# Designing a minibinder for a bacterial prolyl isomerase

An arginine stands out at this binding site, a positive charge on a strand with histidine and glutamine on one side of it and a hydrophobic patch on the other. It belongs to the target, a bacterial peptidyl-prolyl cis-trans isomerase. Every structure and binding effect described here came from computation, not from experiment.

Target sequence: MITLFTRLLVSTGLLFLGASLATAADNPKVELKTDHGTVIIELYPKQAPITVQNFLEYVDSNFYDGTIFHRVVPGFVVQGGGMTFDFTEKPTRDPINNESDNGLRNEYKTVAMARHSNPNSATSQFYINLKGNPGLNATEKRPGYTVFGKVIDGMEVIEKIAQEPRGMFKAHPEAPNYAVRILSAKRYDPSSSATSSSTSPLVNSRIKDALVKPQ

Starting binder: GMITEEEFEDLIDEAIDYVADNPGESPEDSLFKALFMYADEVGDIPKSEEDRRQKRRHFFLIELRILQALRRLGRLTPESRRRLEELEREAQ

Folding the sequences together gives this model.
Amino acid sequence: MITLFTRLLVSTGLLFLGASLATAADNPKVELKTDHGTVIIELYPKQAPITVQNFLEYVDSNFYDGTIFHRVVPGFVVQGGGMTFDFTEKPTRDPINNESDNGLRNEYKTVAMARHSNPNSATSQFYINLKGNPGLNATEKRPGYTVFGKVIDGMEVIEKIAQEPRGMFKAHPEAPNYAVRILSAKRYDPSSSATSSSTSPLVNSRIKDALVKPQ
Amino acid sequence: GMITEEEFEDLIDEAIDYVADNPGESPEDSLFKALFMYADEVGDIPKSEEDRRQKRRHFFLIELRILQALRRLGRLTPESRRRLEELEREAQ
């Protein structure tokens, strides 16, 4: 009698502990479908709670759908998420406070918030680091740019975006002939994505090249 | 480009202070930071031909002024020294 009840209590307690730990361990993920393929970003809500909440609010409202990577600096960053195909700035939510002192650094593959010169001016725009960029980190003298996530799959897509023709060091800040679009940004659950139909990126690239023309 | 010449000079002075404060940084990374600071101030997309002209002029001046600061600090590489010589010829 006592031995059977003791086994049931231990089993029930382990299940509760296991479920709690598993739930707490899972960071949110976002799928970016782009003209050059799919990118998966893991977000860090523990380190950047305000920034991650803000980013997910834009994702959940489909704000990023149809935005472009309008600024590409080879060997440095790929930036987007604020402008439509015609280079018009989308209306944003209110700016958020800077969280760049969160212990996360601007390293290769990390995702961070773009902003204006006011450190508390970030809204929707983000960038992906193409290398370690320690100059973008917070210091004792000045705030940095808040890192809030990392590319965990599809970094080759970001590298391909970085190779699009543009005039970064030629003093030509104009957009390239064809800006790469974010076709959609959605929450990503790897446990449910196995049932999705596959679409070949190679088939879509020819169609996308014909349809995408920045003005 | 909606930046005044005073605002531009203040931005350059801040970028040079950054360069002086970060002696281990490459010439290329110093330029990336300065251009990132410039984009934060003026935005990424010029809205008129006059703004495009101002942005082109400012990109030239940013590269020139940052490389001149690196020369004063003894931090040019052979590549960045050659680039600075080119820029200085164009400025004459």

That arginine is Arg71. The 92-residue binder laid helix 2 across the site, with helices 1 and 3 and a loop reaching the surrounding surface. Each variant was compared with the parent sequence, meaning the best design up to that point. All binder residues named below have numbers under 70, and all target residues are numbered 70 or higher.

1. K33I+I66F ranked worse than the starting design. On helix 2, isoleucine gained contact with the target's Phe76 and Leu136 but could not keep lysine's hydrogen bond to the Gly135 backbone. Position 66, on helix 3, made no lasting target contact in either form, and neither edit can be blamed alone.

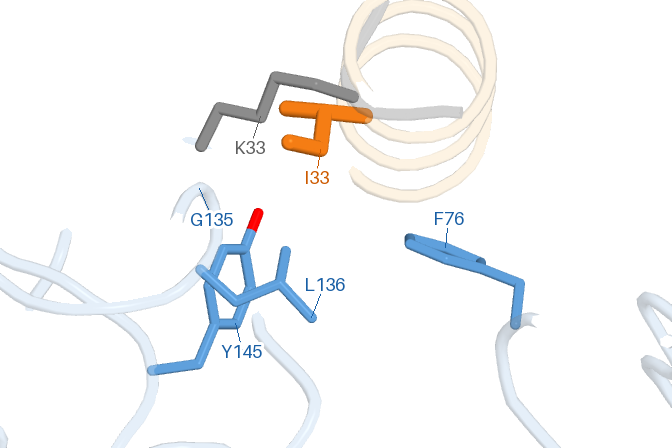
K33I beside target Phe76, Gly135 and Leu136, with the old side chain gray, the new one orange and target residues blue. Here and below, any dashes link polar atoms that lie close in one sampled model; the description keeps to bonds found in a majority of the models.

2. Predicted affinity was lower for D21E+F32D. On helix 1, the longer glutamate moved its salt bridge from the target's Lys141 to Arg142. On helix 2, Asp32 kept Phe76 but lost Val73, and the binder shifted position. A charge beside hydrophobic residues may have been costly, though the edits were not separated.

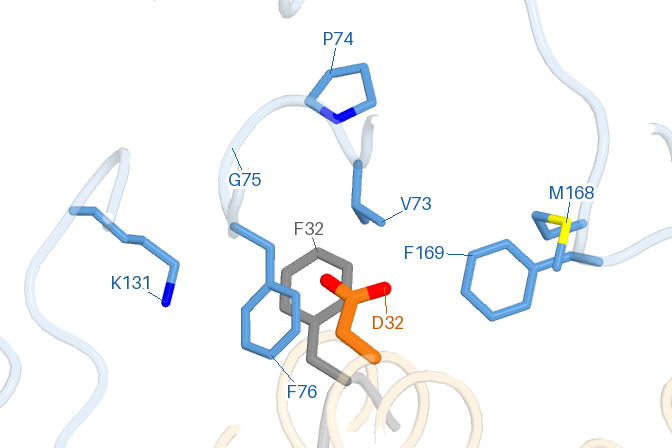
F32D with target Val73, Phe76 and Lys131.

3. F36Q+R52K was predicted to impair binding severely, and the complex could not be modelled reliably. Phe36, on helix 2, had nestled among the target's Arg71, Phe76, Tyr127, Leu136 and Tyr145, while Arg52, on helix 3, had paired with Glu174. Lysine preserves that charge, so losing the ring from a largely hydrophobic pocket seems the likelier, though unproven, cause.

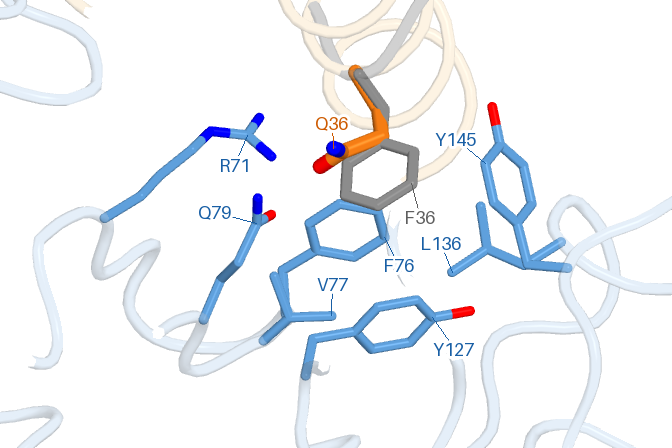
F36Q overlaid on the parent's pose, among target Arg71, Phe76, Tyr127, Leu136 and Tyr145.

4. D29V+D44Y ranked far worse, with no dependable placement on the target. Both edits removed salt bridges: Asp29, on helix 2, had paired with the target's Lys131, and Asp44, in the following loop, with Arg71. Asp44 had also hydrogen-bonded to His70 and Gln79, a polar setting that may suit a bulky ring poorly.

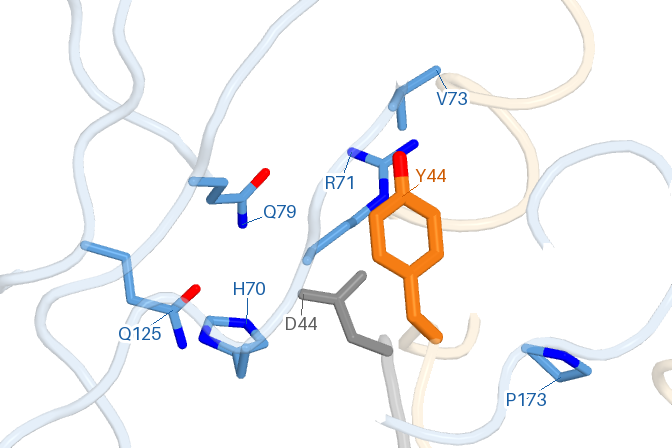
D44Y overlaid on the parent's pose, near target His70, Arg71 and Gln79.

5. F32N was expected to enhance affinity and was carried forward. The small, neutral asparagine still rested against the target's Phe76 but no longer reached Val73, and the binder's Asp44 lost its salt bridge to Arg71. These losses do not explain the gain.

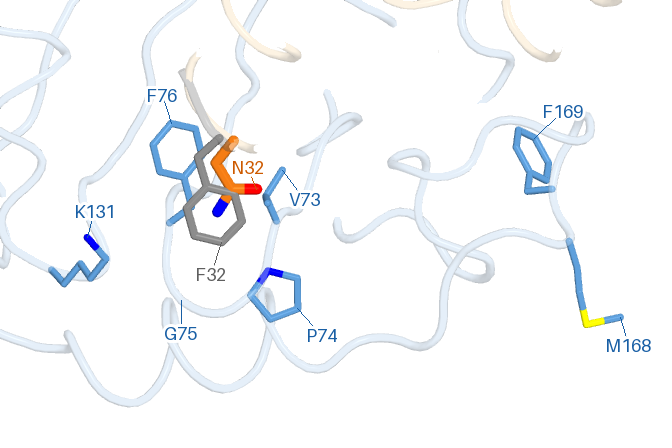
F32N with target Val73, Phe76 and Lys131.

6. F59R, made on this new parent sequence, was expected to reduce affinity sharply. Phe59, on helix 3, had lain against the target's His172 and Pro173, whereas arginine found no stable partner. A flat hydrophobic ring probably suits this target loop better than a flexible, charged chain.

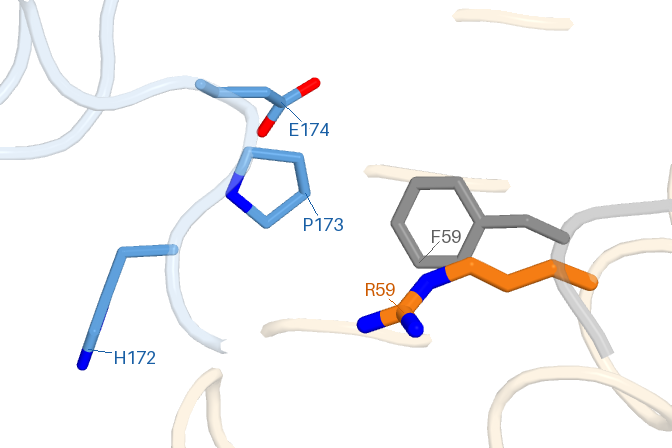
F59R near target His172, Pro173 and Glu174.

7. With D44A, predicted affinity was far lower and the binding pose became uncertain. The loop aspartate had touched and hydrogen-bonded to the target's His70. Alanine's methyl group cannot make that bond, which suggests that Asp44 served as a polar anchor.

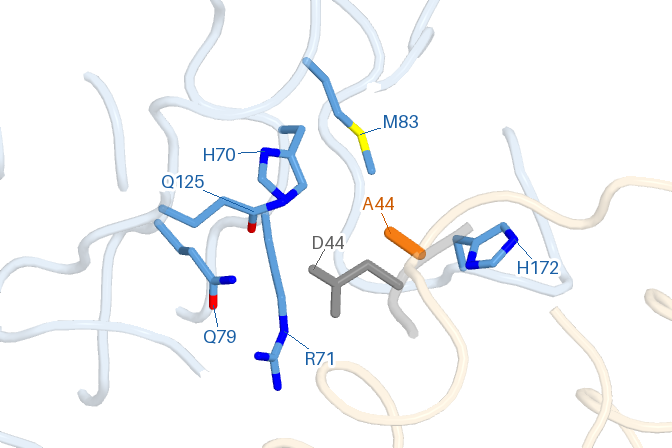
D44A with target His70, Arg71, Gln79 and Met83.

8. A39Y+K47Y was expected to hurt. On helix 2, Ala39 had only grazed the target's Arg71, while tyrosine pressed against both Arg71 and Glu174. In the binder's loop, however, Tyr47 gave up lysine's salt bridge to Glu89, and Ile45 left Met83 and Phe87. Those losses may have outweighed the added packing.

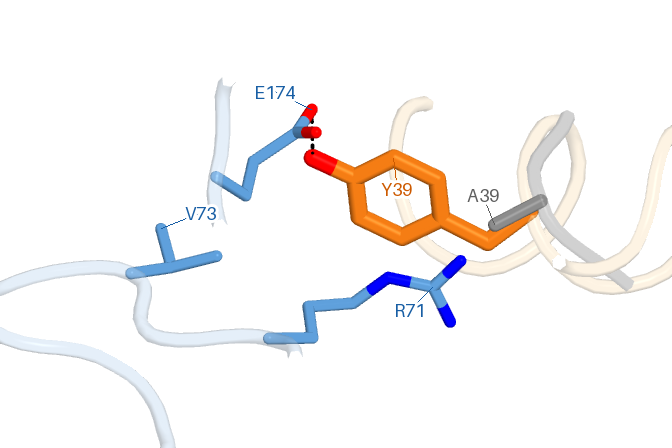
A39Y beside target Arg71, Val73 and Glu174.

9. D44S ranked far worse than the parent sequence. Serine lost the hold on the target's His70 and merely brushed Met83, while the binder's Asp40 lost its hydrogen bond to Tyr145. Taken with the alanine result, this suggests that position 44 needs aspartate's reach, its charge or both.

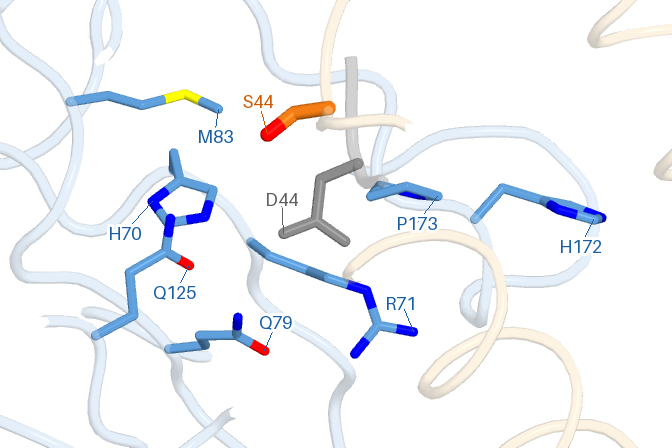
D44S with target His70, Arg71, Gln79 and Met83.

10. Predicted affinity was much lower for E41T+K47Y. On helix 2, the shorter threonine lost glutamate's hydrogen bond to the target's Ser117, and Tyr47 again lacked the bridge to Glu89. The drop exceeded that of variant 8, hinting that Glu41 matters, although E41T was never tried alone.

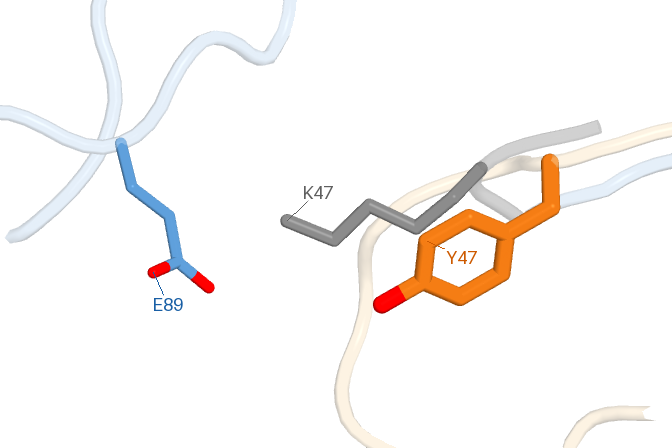
K47Y and target Glu89.

11. Y18F+I45G was predicted to impair binding. On helix 1, the ring at position 18 moved from the target's Gly135 to Arg142. In the loop, glycine kept only a faint touch on Met83 and Phe87, where isoleucine had packed. Lost hydrophobic contact and a looser loop are plausible causes, but either edit could have contributed.

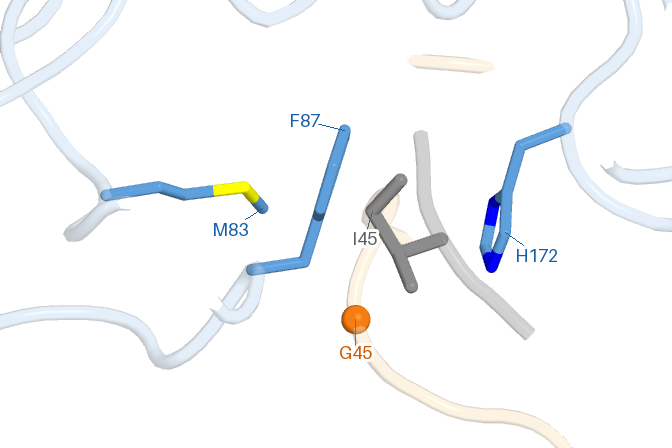
I45G near target Met83, Phe87 and His172.

12. K47G ranked worse. The salt bridge to the target's Glu89 disappeared, and the binder's Ile45 slid from Phe87 to Glu89. This single edit supports a role for the lysine's charge, consistent with both K47Y variants, though glycine's flexibility may also have counted.

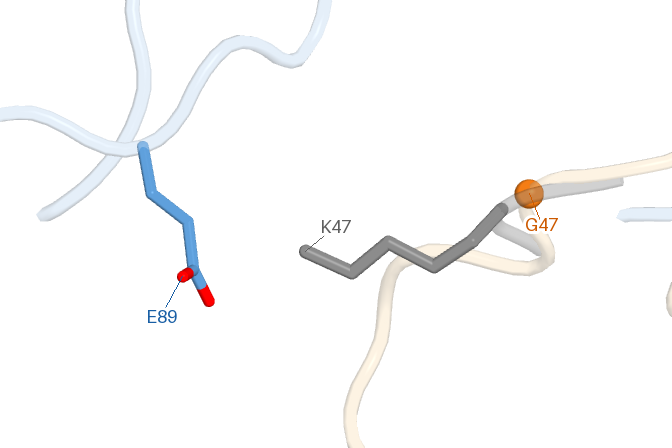
K47G and target Glu89.

13. Y18Q was expected to reduce affinity. Glutamine leaned on the target's Arg142 and gave up tyrosine's contact with Gly135. Glycine leaves the backbone of that target helix exposed, and a flexible polar side chain may cover it less well.

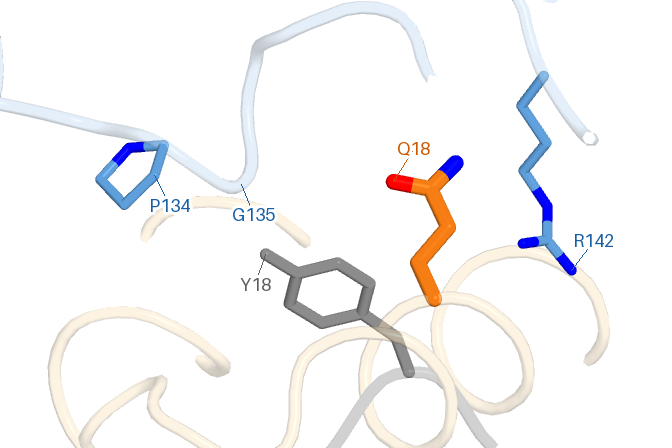
Y18Q with target Pro134, Gly135 and Arg142.

14. K33L+D40N was predicted to improve binding, and both helix 2 edits joined the parent sequence. Leucine lost lysine's hydrogen bond to Gly135 and lightly touched the target's Phe76, Gly135 and Leu136. Asn40 exchanged aspartate's contacts with His116, Ser117 and Tyr145 for a hydrogen bond to Gln79, while the binder's Phe36 gained Val77. An amide, able both to donate and to accept hydrogen bonds, may fit better here, but the credit belongs to the pair.

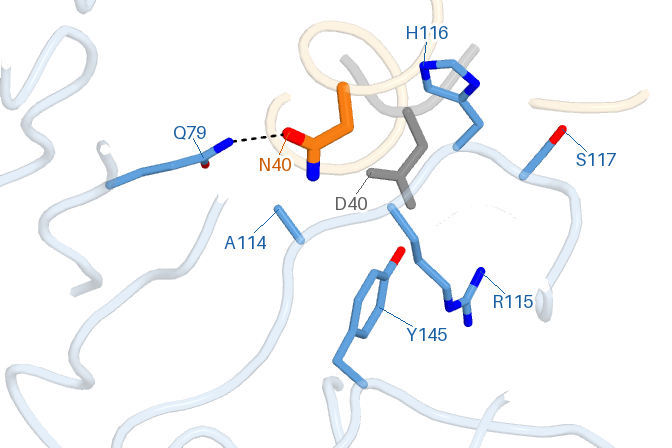
D40N among target Gln79, His116, Ser117 and Tyr145.

15. Predicted affinity was higher with Y18I, which was kept. In the updated parent sequence, Tyr18 had rested on the target's Arg142 and hydrogen-bonded to the Pro143 backbone. Isoleucine lost that bond but packed against Gly135 and Arg142 together, and the binder's Glu25 traded a hydrogen bond to Gly135 for a salt bridge with Lys131. A branched hydrophobic side chain may fit this spot better, since phenylalanine and glutamine, tried on the earlier parent, had reached only Arg142.

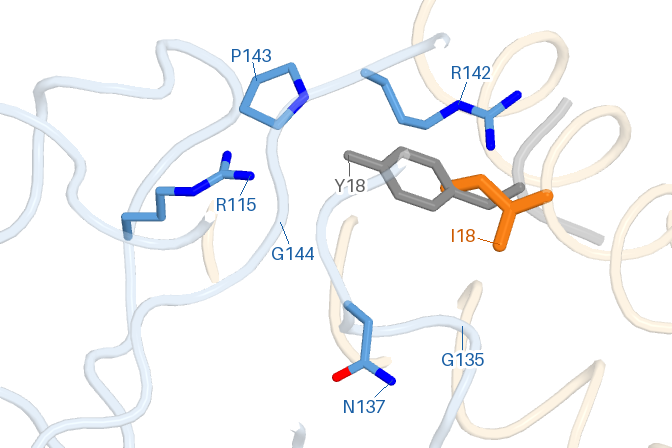
Y18I with target Gly135, Arg142 and Pro143.

The best design overall was variant 15, carrying Y18I+F32N+K33L+D40N. It ranked far better than the start, and its interface was modelled with confidence.

Final sequence: GMITEEEFEDLIDEAIDIVADNPGESPEDSLNLALFMYANEVGDIPKSEEDRRQKRRHFFLIELRILQALRRLGRLTPESRRRLEELEREAQ

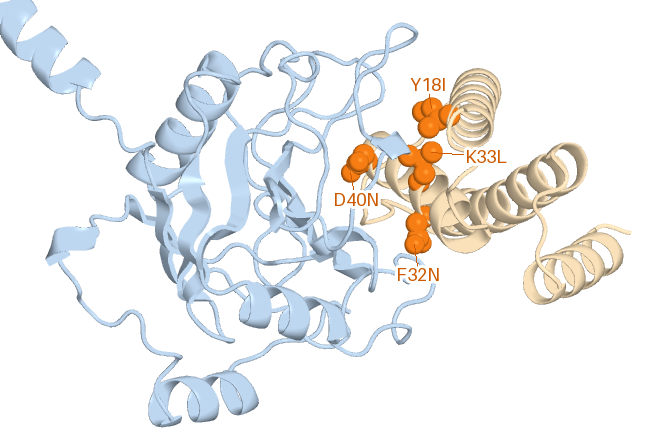
The whole final complex, with the target pale blue, the binder pale orange and the side chains that differ from the start as orange spheres.

For this target, the predictions favored a hydrophobic center flanked by specific polar contacts. The binder's Phe36 filled the pocket formed by the target's Phe76, Val77, Tyr127, Leu136 and Tyr145, although it was only ever replaced as part of a pair. Single edits gave the firmest support to aspartate at 44, facing His70 and Arg71, and phenylalanine at 59, against Pro173. They also favored lysine at 47 near Glu89, a small neutral amide at 32 beside Phe76, and isoleucine at 18 across Gly135 and Arg142.

Paired edits pointed more tentatively to leucine at 33 with asparagine at 40, glutamate at 41 for the target's Ser117, and a hydrophobic residue at 45 for its Phe87. The predictions argued against shortening Asp44, putting arginine at 59 or glutamine at 18, removing the charge at 47 and, probably, making position 36 polar.